Researcher: The target is a DUF3558 domain-containing protein from Lentzea.

Target sequence: MNRPKAVDLKTLDPCTLVTPEVKTALGVRLATPGTPDPEYGAGSKACGNNYEDRTYSSAIHTLLNGGVDRLKRTVGEAELTPLQVAGYPAYLDQRETKNIGPACDIYIDAHDGQLLLVSAFAFAEPKATADGACAQATKLANAVGPVLATK

Starting minibinder: NEELEEKEDKLRIRLNSLSPLVRAYSRKMDKDPDNEEFREKYERLLNEFHMLYRIYETVRRRMQ

Modeller: All structures and binding effects here are computed predictions, with no experimental measurements behind them.

Researcher: The first round is Leu15Phe + Ser26Ala in the binder's first helix. Leu15 rests on target Phe123, and Ser26 grazes target Thr97. What happens?

Modeller: It ranks lower, so the starting design remains the current lead. Each new side chain keeps the same partner, but binder Asp9 loses a hydrogen bond to target Asn50. The bulkier ring may shift the helix, though the contacts give no clear cause.

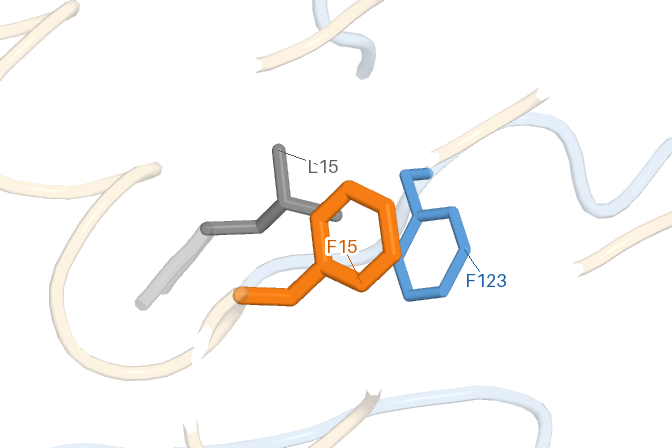
Leu15Phe beside target Phe123, with the old side chain gray, the new one orange and the target blue. Throughout, dashed lines are the polar contacts of just the one model drawn; the description keeps to bonds found in a majority of the models.

Researcher: What about Tyr25Arg + Asp30Ser? Tyr25 hydrogen-bonds to target Glu39, and Asp30 forms a salt bridge with target Arg95.

Modeller: Predicted binding is about unchanged, and neither is kept. Arg25 pairs with target Asp37 and Glu39, while Ser30 has no lasting contact. The gained and lost salt bridges may cancel.

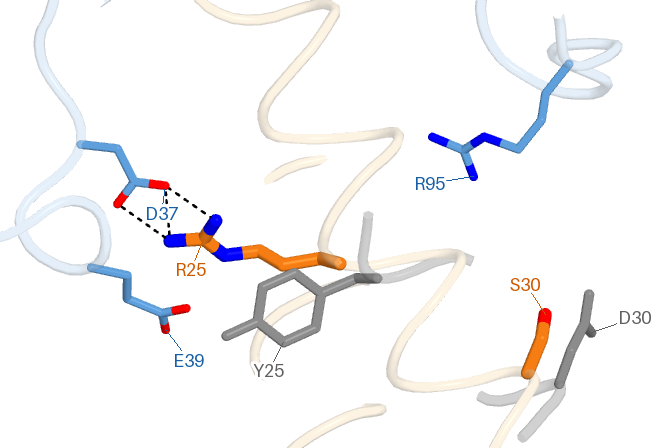
Tyr25Arg + Asp30Ser with target Asp37, Glu39 and Arg95.

Researcher: And Glu8Gln + Arg27Ile? Glu8 pairs with target Arg54. Arg27 lies against target Val75 and Arg95 and pairs with target Asp93.

Modeller: The predicted effect is negative. Gln8 hydrogen-bonds to Arg54 and Ile27 still touches Val75 and Arg95, but both salt bridges disappear. Leaving target Asp93 without a polar partner at binder position 27 may be part of the cost.

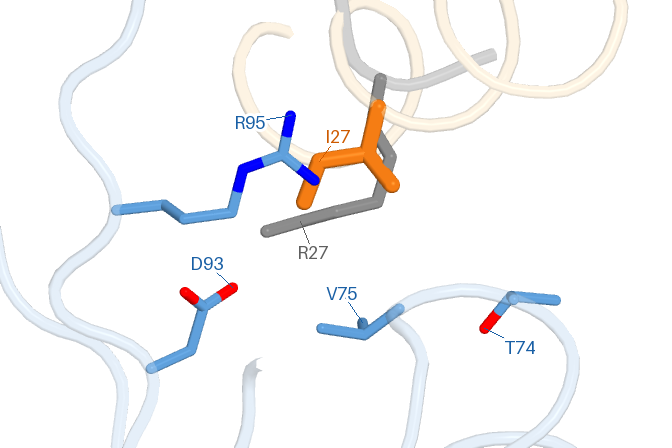
Arg27Ile among target Thr74, Val75, Asp93 and Arg95.

Researcher: Next is Ile13Ala + Leu46Glu. Ile13 sits on target strand residues Thr32 and Gly48. Leu46, in the second helix, touches target Asn99.

Modeller: This is a far poorer predicted binder. Ala13 hardly reaches Thr32, Glu46 hydrogen-bonds to Asn99, and binder Asp9 loses its hydrogen bonds to target Asn50. Alanine may be too small to seat the helix, but Glu46 could also contribute.

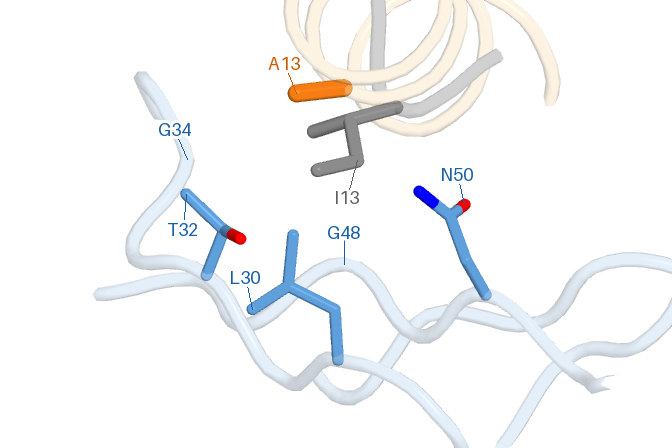
Ile13Ala with target Thr32, Gly48 and Asn50.

Researcher: How does Asp9Phe + Asn16Gln fare? Asp9 pairs with target Arg29 and hydrogen-bonds to target Asn50. Asn16 hydrogen-bonds to the target's Ser57 and Ser58 backbone.

Modeller: It ranks far lower. Phe9 lies against target Thr32 and Asn50 without aspartate's polar bonds. Gln16 keeps the serine bonds and reaches target Ala59, Phe121 and Phe123. Losing Asp9 is a plausible cause, although the longer glutamine could crowd its site.

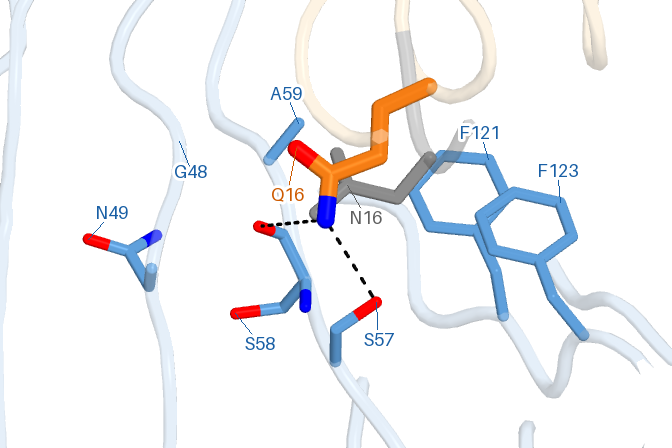
Asn16Gln with target Ser57, Ser58, Ala59, Phe121 and Phe123.

Researcher: What of Glu8Arg + Tyr56Met? Glu8 has its salt bridge to target Arg54, and binder Tyr56 leans on target Phe123.

Modeller: Predicted binding is reduced. Met56 still touches Phe123, while Arg8 puts a positive charge beside Arg54. Repulsion is a likely reason, even though binder Glu5 now pairs with that arginine.

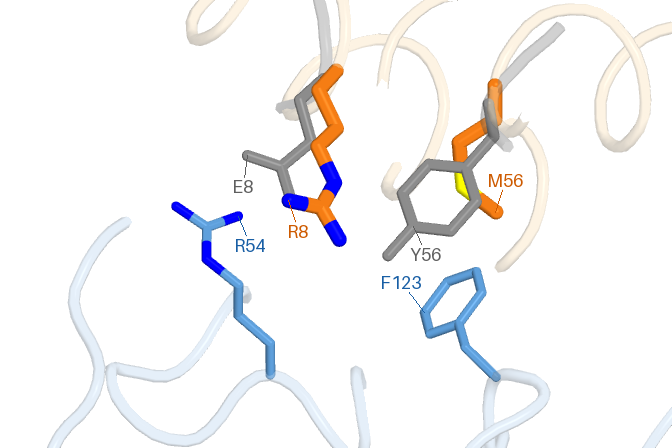
Glu8Arg + Tyr56Met with target Arg54 and Phe123.

Researcher: And Val22Ile + Lys31Arg? Val22 touches target Ile100, and Lys31 hydrogen-bonds to the target backbone at Thr74 and Val75.

Modeller: This ranks higher and becomes the current lead. Ile22 stays on Ile100, and Arg31 bonds to the backbone of target Arg73. Binder Lys28 also reaches target Thr74, and binder Lys41 pairs with target Glu39. Fuller hydrophobic contact with the Ile100 loop may help, but neither mutation is tested alone.

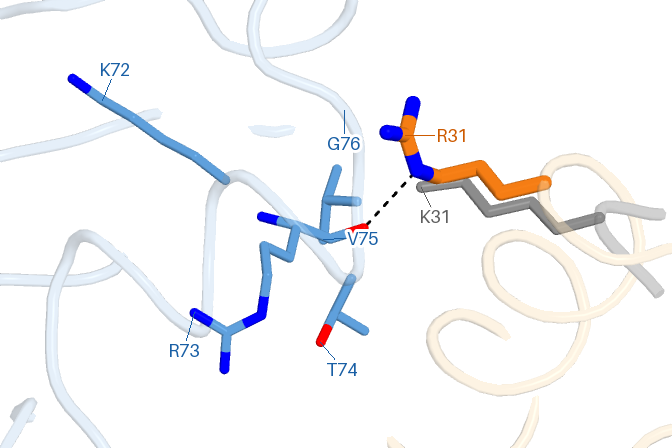
Lys31Arg beside target residues Lys72 through Gly76.

Researcher: Next comes Ile13Asp + Tyr53Met. In the current lead, Ile13 touches target Gly48, and Tyr53 rests on target Phe121 and Phe123.

Modeller: The pair is predicted to be harmful. Met53 touches target Phe123 and Ala124. Asp13 meets target Thr32 and hydrogen-bonds to target Asn50, which loses its bonds to binder Asp9. The new aspartate may be competing with the existing one.

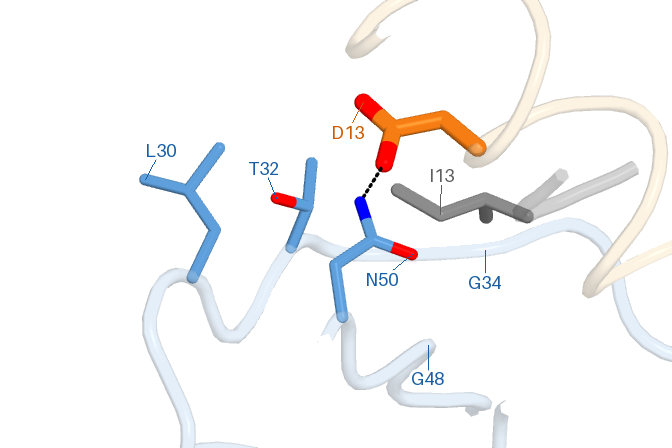
Ile13Asp with target Thr32, Gly48 and Asn50.

Researcher: What does Ala24Arg + Arg27His do? Ala24 only brushes target Thr74. Arg27 contacts target Val75, Asp93 and Thr97, and lies close to the target's positive Arg95.

Modeller: It gives a better predicted binder, and both mutations join the current lead. Arg24 pairs with target Glu39 and hydrogen-bonds to target Tyr107, despite nearby target Arg70. His27 hydrogen-bonds to Asp93, Arg95 and the Val75 backbone. Histidine, usually neutral, may ease repulsion while keeping polar bonds that isoleucine cannot make. Either mutation could supply the gain.

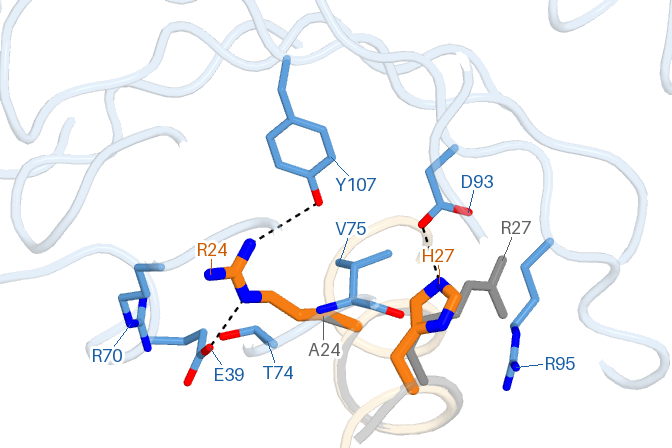
Ala24Arg + Arg27His with target Glu39, Val75, Asp93, Arg95 and Tyr107.

Researcher: How about Arg14Lys + Tyr56Leu? Arg14 skims target Thr35, and binder Tyr56 touches target Phe123.

Modeller: It ranks about level, so the current lead stays. Lys14 remains peripheral and Leu56 keeps the Phe123 contact, suggesting that position needs no aromatic ring.

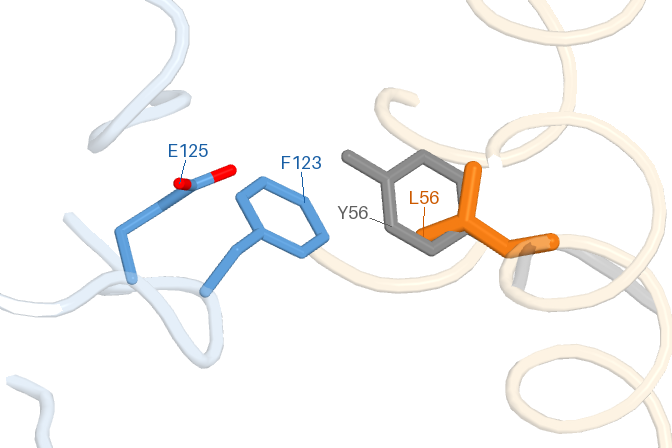
Tyr56Leu with target Phe123 and Glu125.

Researcher: And Asp30Glu + Leu46Met? Asp30 pairs with target Arg95, and Leu46 lies against target Asn99.

Modeller: The predicted effect is neutral, and neither is adopted. Glu30 keeps the salt bridge but approaches the target's negative Glu79. Met46 touches target Asn99 and Ile100. These conservative mutations probably do much the same jobs as the originals.

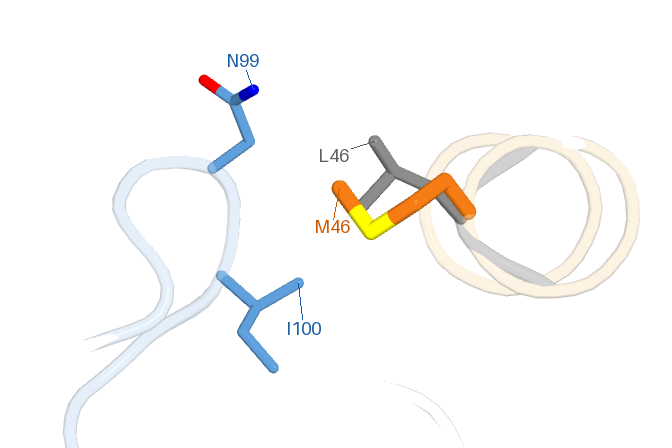
Leu46Met with target Asn99 and Ile100.

Researcher: Next is Tyr53Met + Tyr56Gly. Both tyrosines touch target Phe123, and Tyr53 also meets the target's Phe121 and Ala124 backbone.

Modeller: They are predicted to be harmless, though not carried forward. Met53 keeps Phe123, and Gly56 makes no stable contact. Both rings seem dispensable, which points to Ile13Asp as the likelier problem in the earlier Tyr53Met round.

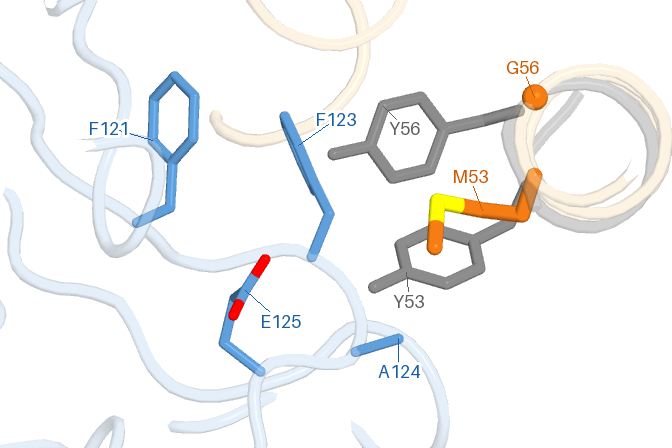
Tyr53Met + Tyr56Gly with target Phe121, Phe123, Ala124 and Glu125.

Researcher: What about Asp9Val + Phe49Trp? Asp9 engages target Arg29, Leu30 and Asn50, while Phe49 sits against target Ile100 and Phe121.

Modeller: Predicted binding is sharply reduced. Val9 touches only target Thr32, Trp49 trades Phe121 for target Phe123, and binder Glu8 and Arg12 lose bonds to target Arg54. Removing Asp9 may loosen this polar network, though tryptophan's bulk could matter too.

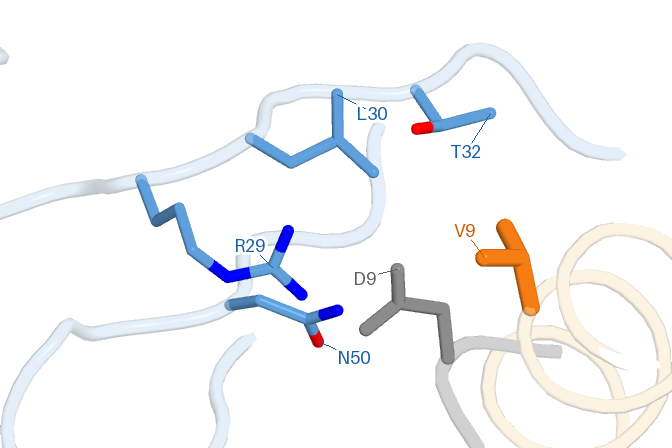
Asp9Val with target Arg29, Leu30, Thr32 and Asn50.

Researcher: And Glu8Trp + Arg12Lys? Glu8 pairs with target Arg54. Arg12 touches target Asn50 and Phe123 and hydrogen-bonds to the target backbone at Arg54 and Tyr56.

Modeller: The ranking hardly moves, and the current lead stands. Trp8 has no persistent contact, while Lys12 keeps Asn50, Phe123 and the Arg54 backbone bond. Lysine apparently covers much of arginine's role, and the Glu8 salt bridge looks optional.

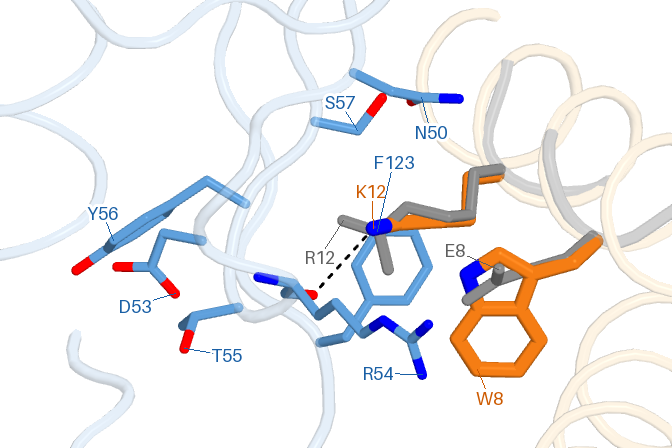
Glu8Trp + Arg12Lys with target Asn50, Arg54, Tyr56, Ser57 and Phe123.

Researcher: How does Arg31Ala + Leu46Met compare? Arg31 contacts the target's Arg73 backbone and Gly76, and Leu46 touches target Asn99.

Modeller: Predicted binding is essentially unchanged, so neither is kept. Ala31 loses the backbone hydrogen bond, and Met46 moves onto target Ile100. Arg31 seems to contribute little, hinting that Ile22 matters more in their shared round.

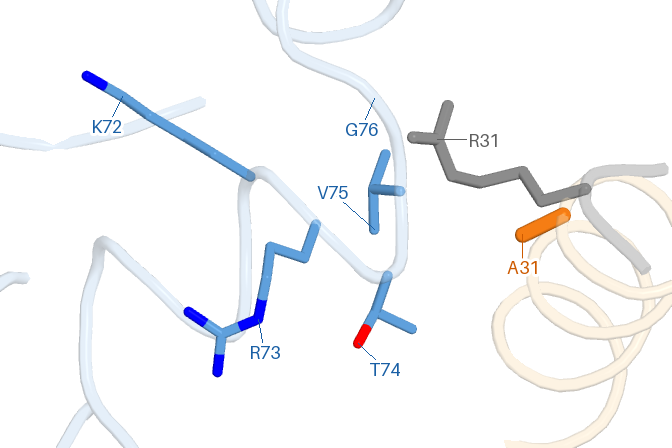
Arg31Ala beside target residues Lys72 through Gly76.

Researcher: What of Tyr56Phe + Arg60Glu? Binder Tyr56 rests on target Phe123, and Arg60 sits near the like-charged target Arg54.

Modeller: It ranks alongside the current lead without replacing it. Phe56 keeps its contact. Glu60 pairs with Arg54 but also approaches target Glu125, so it may exchange one repulsion for another.

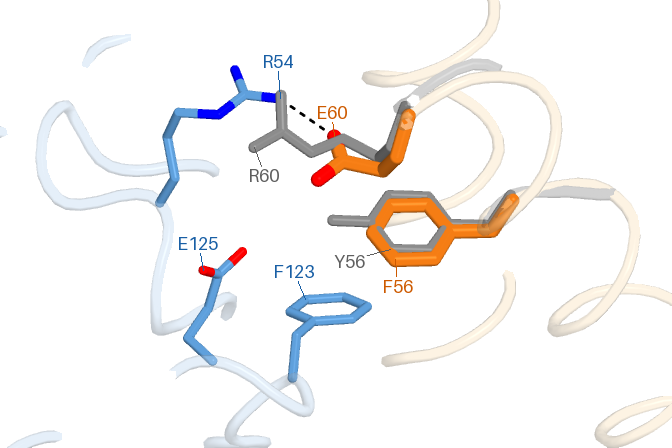
Tyr56Phe + Arg60Glu with target Arg54, Phe123 and Glu125.

Researcher: And Asp9Tyr + Asn16Asp? Asp9 bonds to target Arg29 and Asn50. Asn16 lies on target Ser57 and hydrogen-bonds to the backbone of target Ser58.

Modeller: That is a poorer predicted binder. Tyr9 touches target Leu30 and hydrogen-bonds to target Thr32, losing Arg29 and Asn50. Asp16 bonds to Ser57 and touches target Phe121, but loses the Ser58 bond. Either loss could explain the drop.

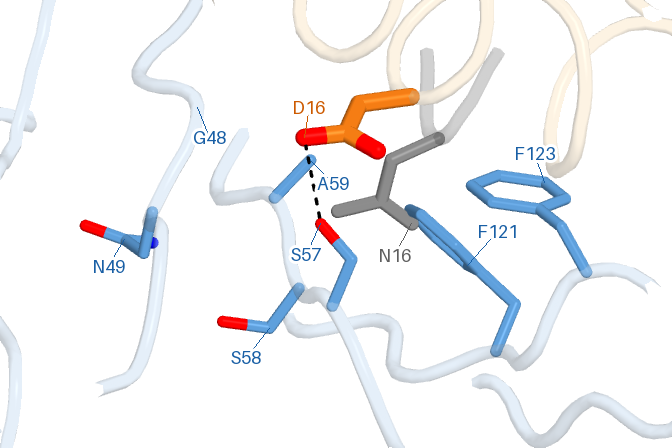
Asn16Asp with target Ser57, Ser58 and Phe121.

Researcher: Which design is best overall?

Modeller: The one carrying Val22Ile + Ala24Arg + Arg27His + Lys31Arg. It ranks far higher than the start, and its interface is predicted with confidence.

Final sequence: NEELEEKEDKLRIRLNSLSPLIRRYSHKMDRDPDNEEFREKYERLLNEFHMLYRIYETVRRRMQ

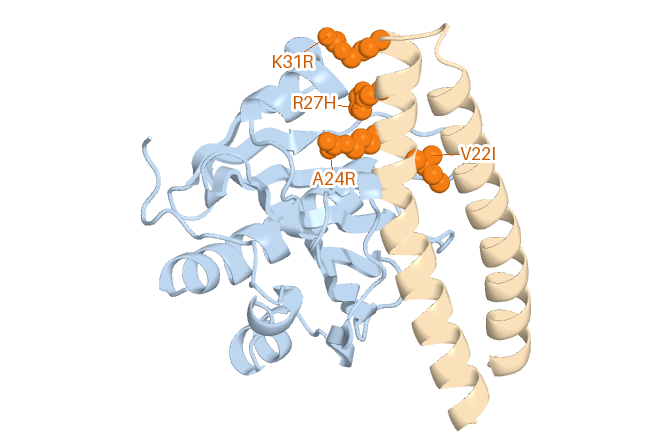
The final complex, with the target pale blue, the binder pale orange and side chains that differ from the start as orange spheres.

Researcher: What does this target want from a binder?

Modeller: The binder's first helix carries most of the interface. Against the target's strands, the predictions favor aspartate at 9 for target Arg29 and Asn50, a substantial hydrophobic side chain at 13, and asparagine at 16 for the target's Ser58 backbone. Every round replacing one of these ranks lower, although each includes a second mutation. Position 12 accepts arginine or lysine.

Further along, they favor isoleucine at 22 against target Ile100, arginine at 24 for target Glu39, and a hydrogen-bonding histidine at 27 beside target Asp93 and Arg95. Binder Arg23 pairs with target Asp105 but is never varied. Binder Leu15, Phe49 and Tyr53 provide hydrophobic cover across target Ile100, Phe121 and Phe123, with methionine tolerated at 53. Binder positions 30, 31, 56 and 60 look permissive.

The predictions argue against hydrophobic or aromatic residues at 9, small or acidic ones at 13 and, more tentatively, positive charge at 8, a purely nonpolar residue at 27, an acid at 46 or extra bulk at 15 and 49.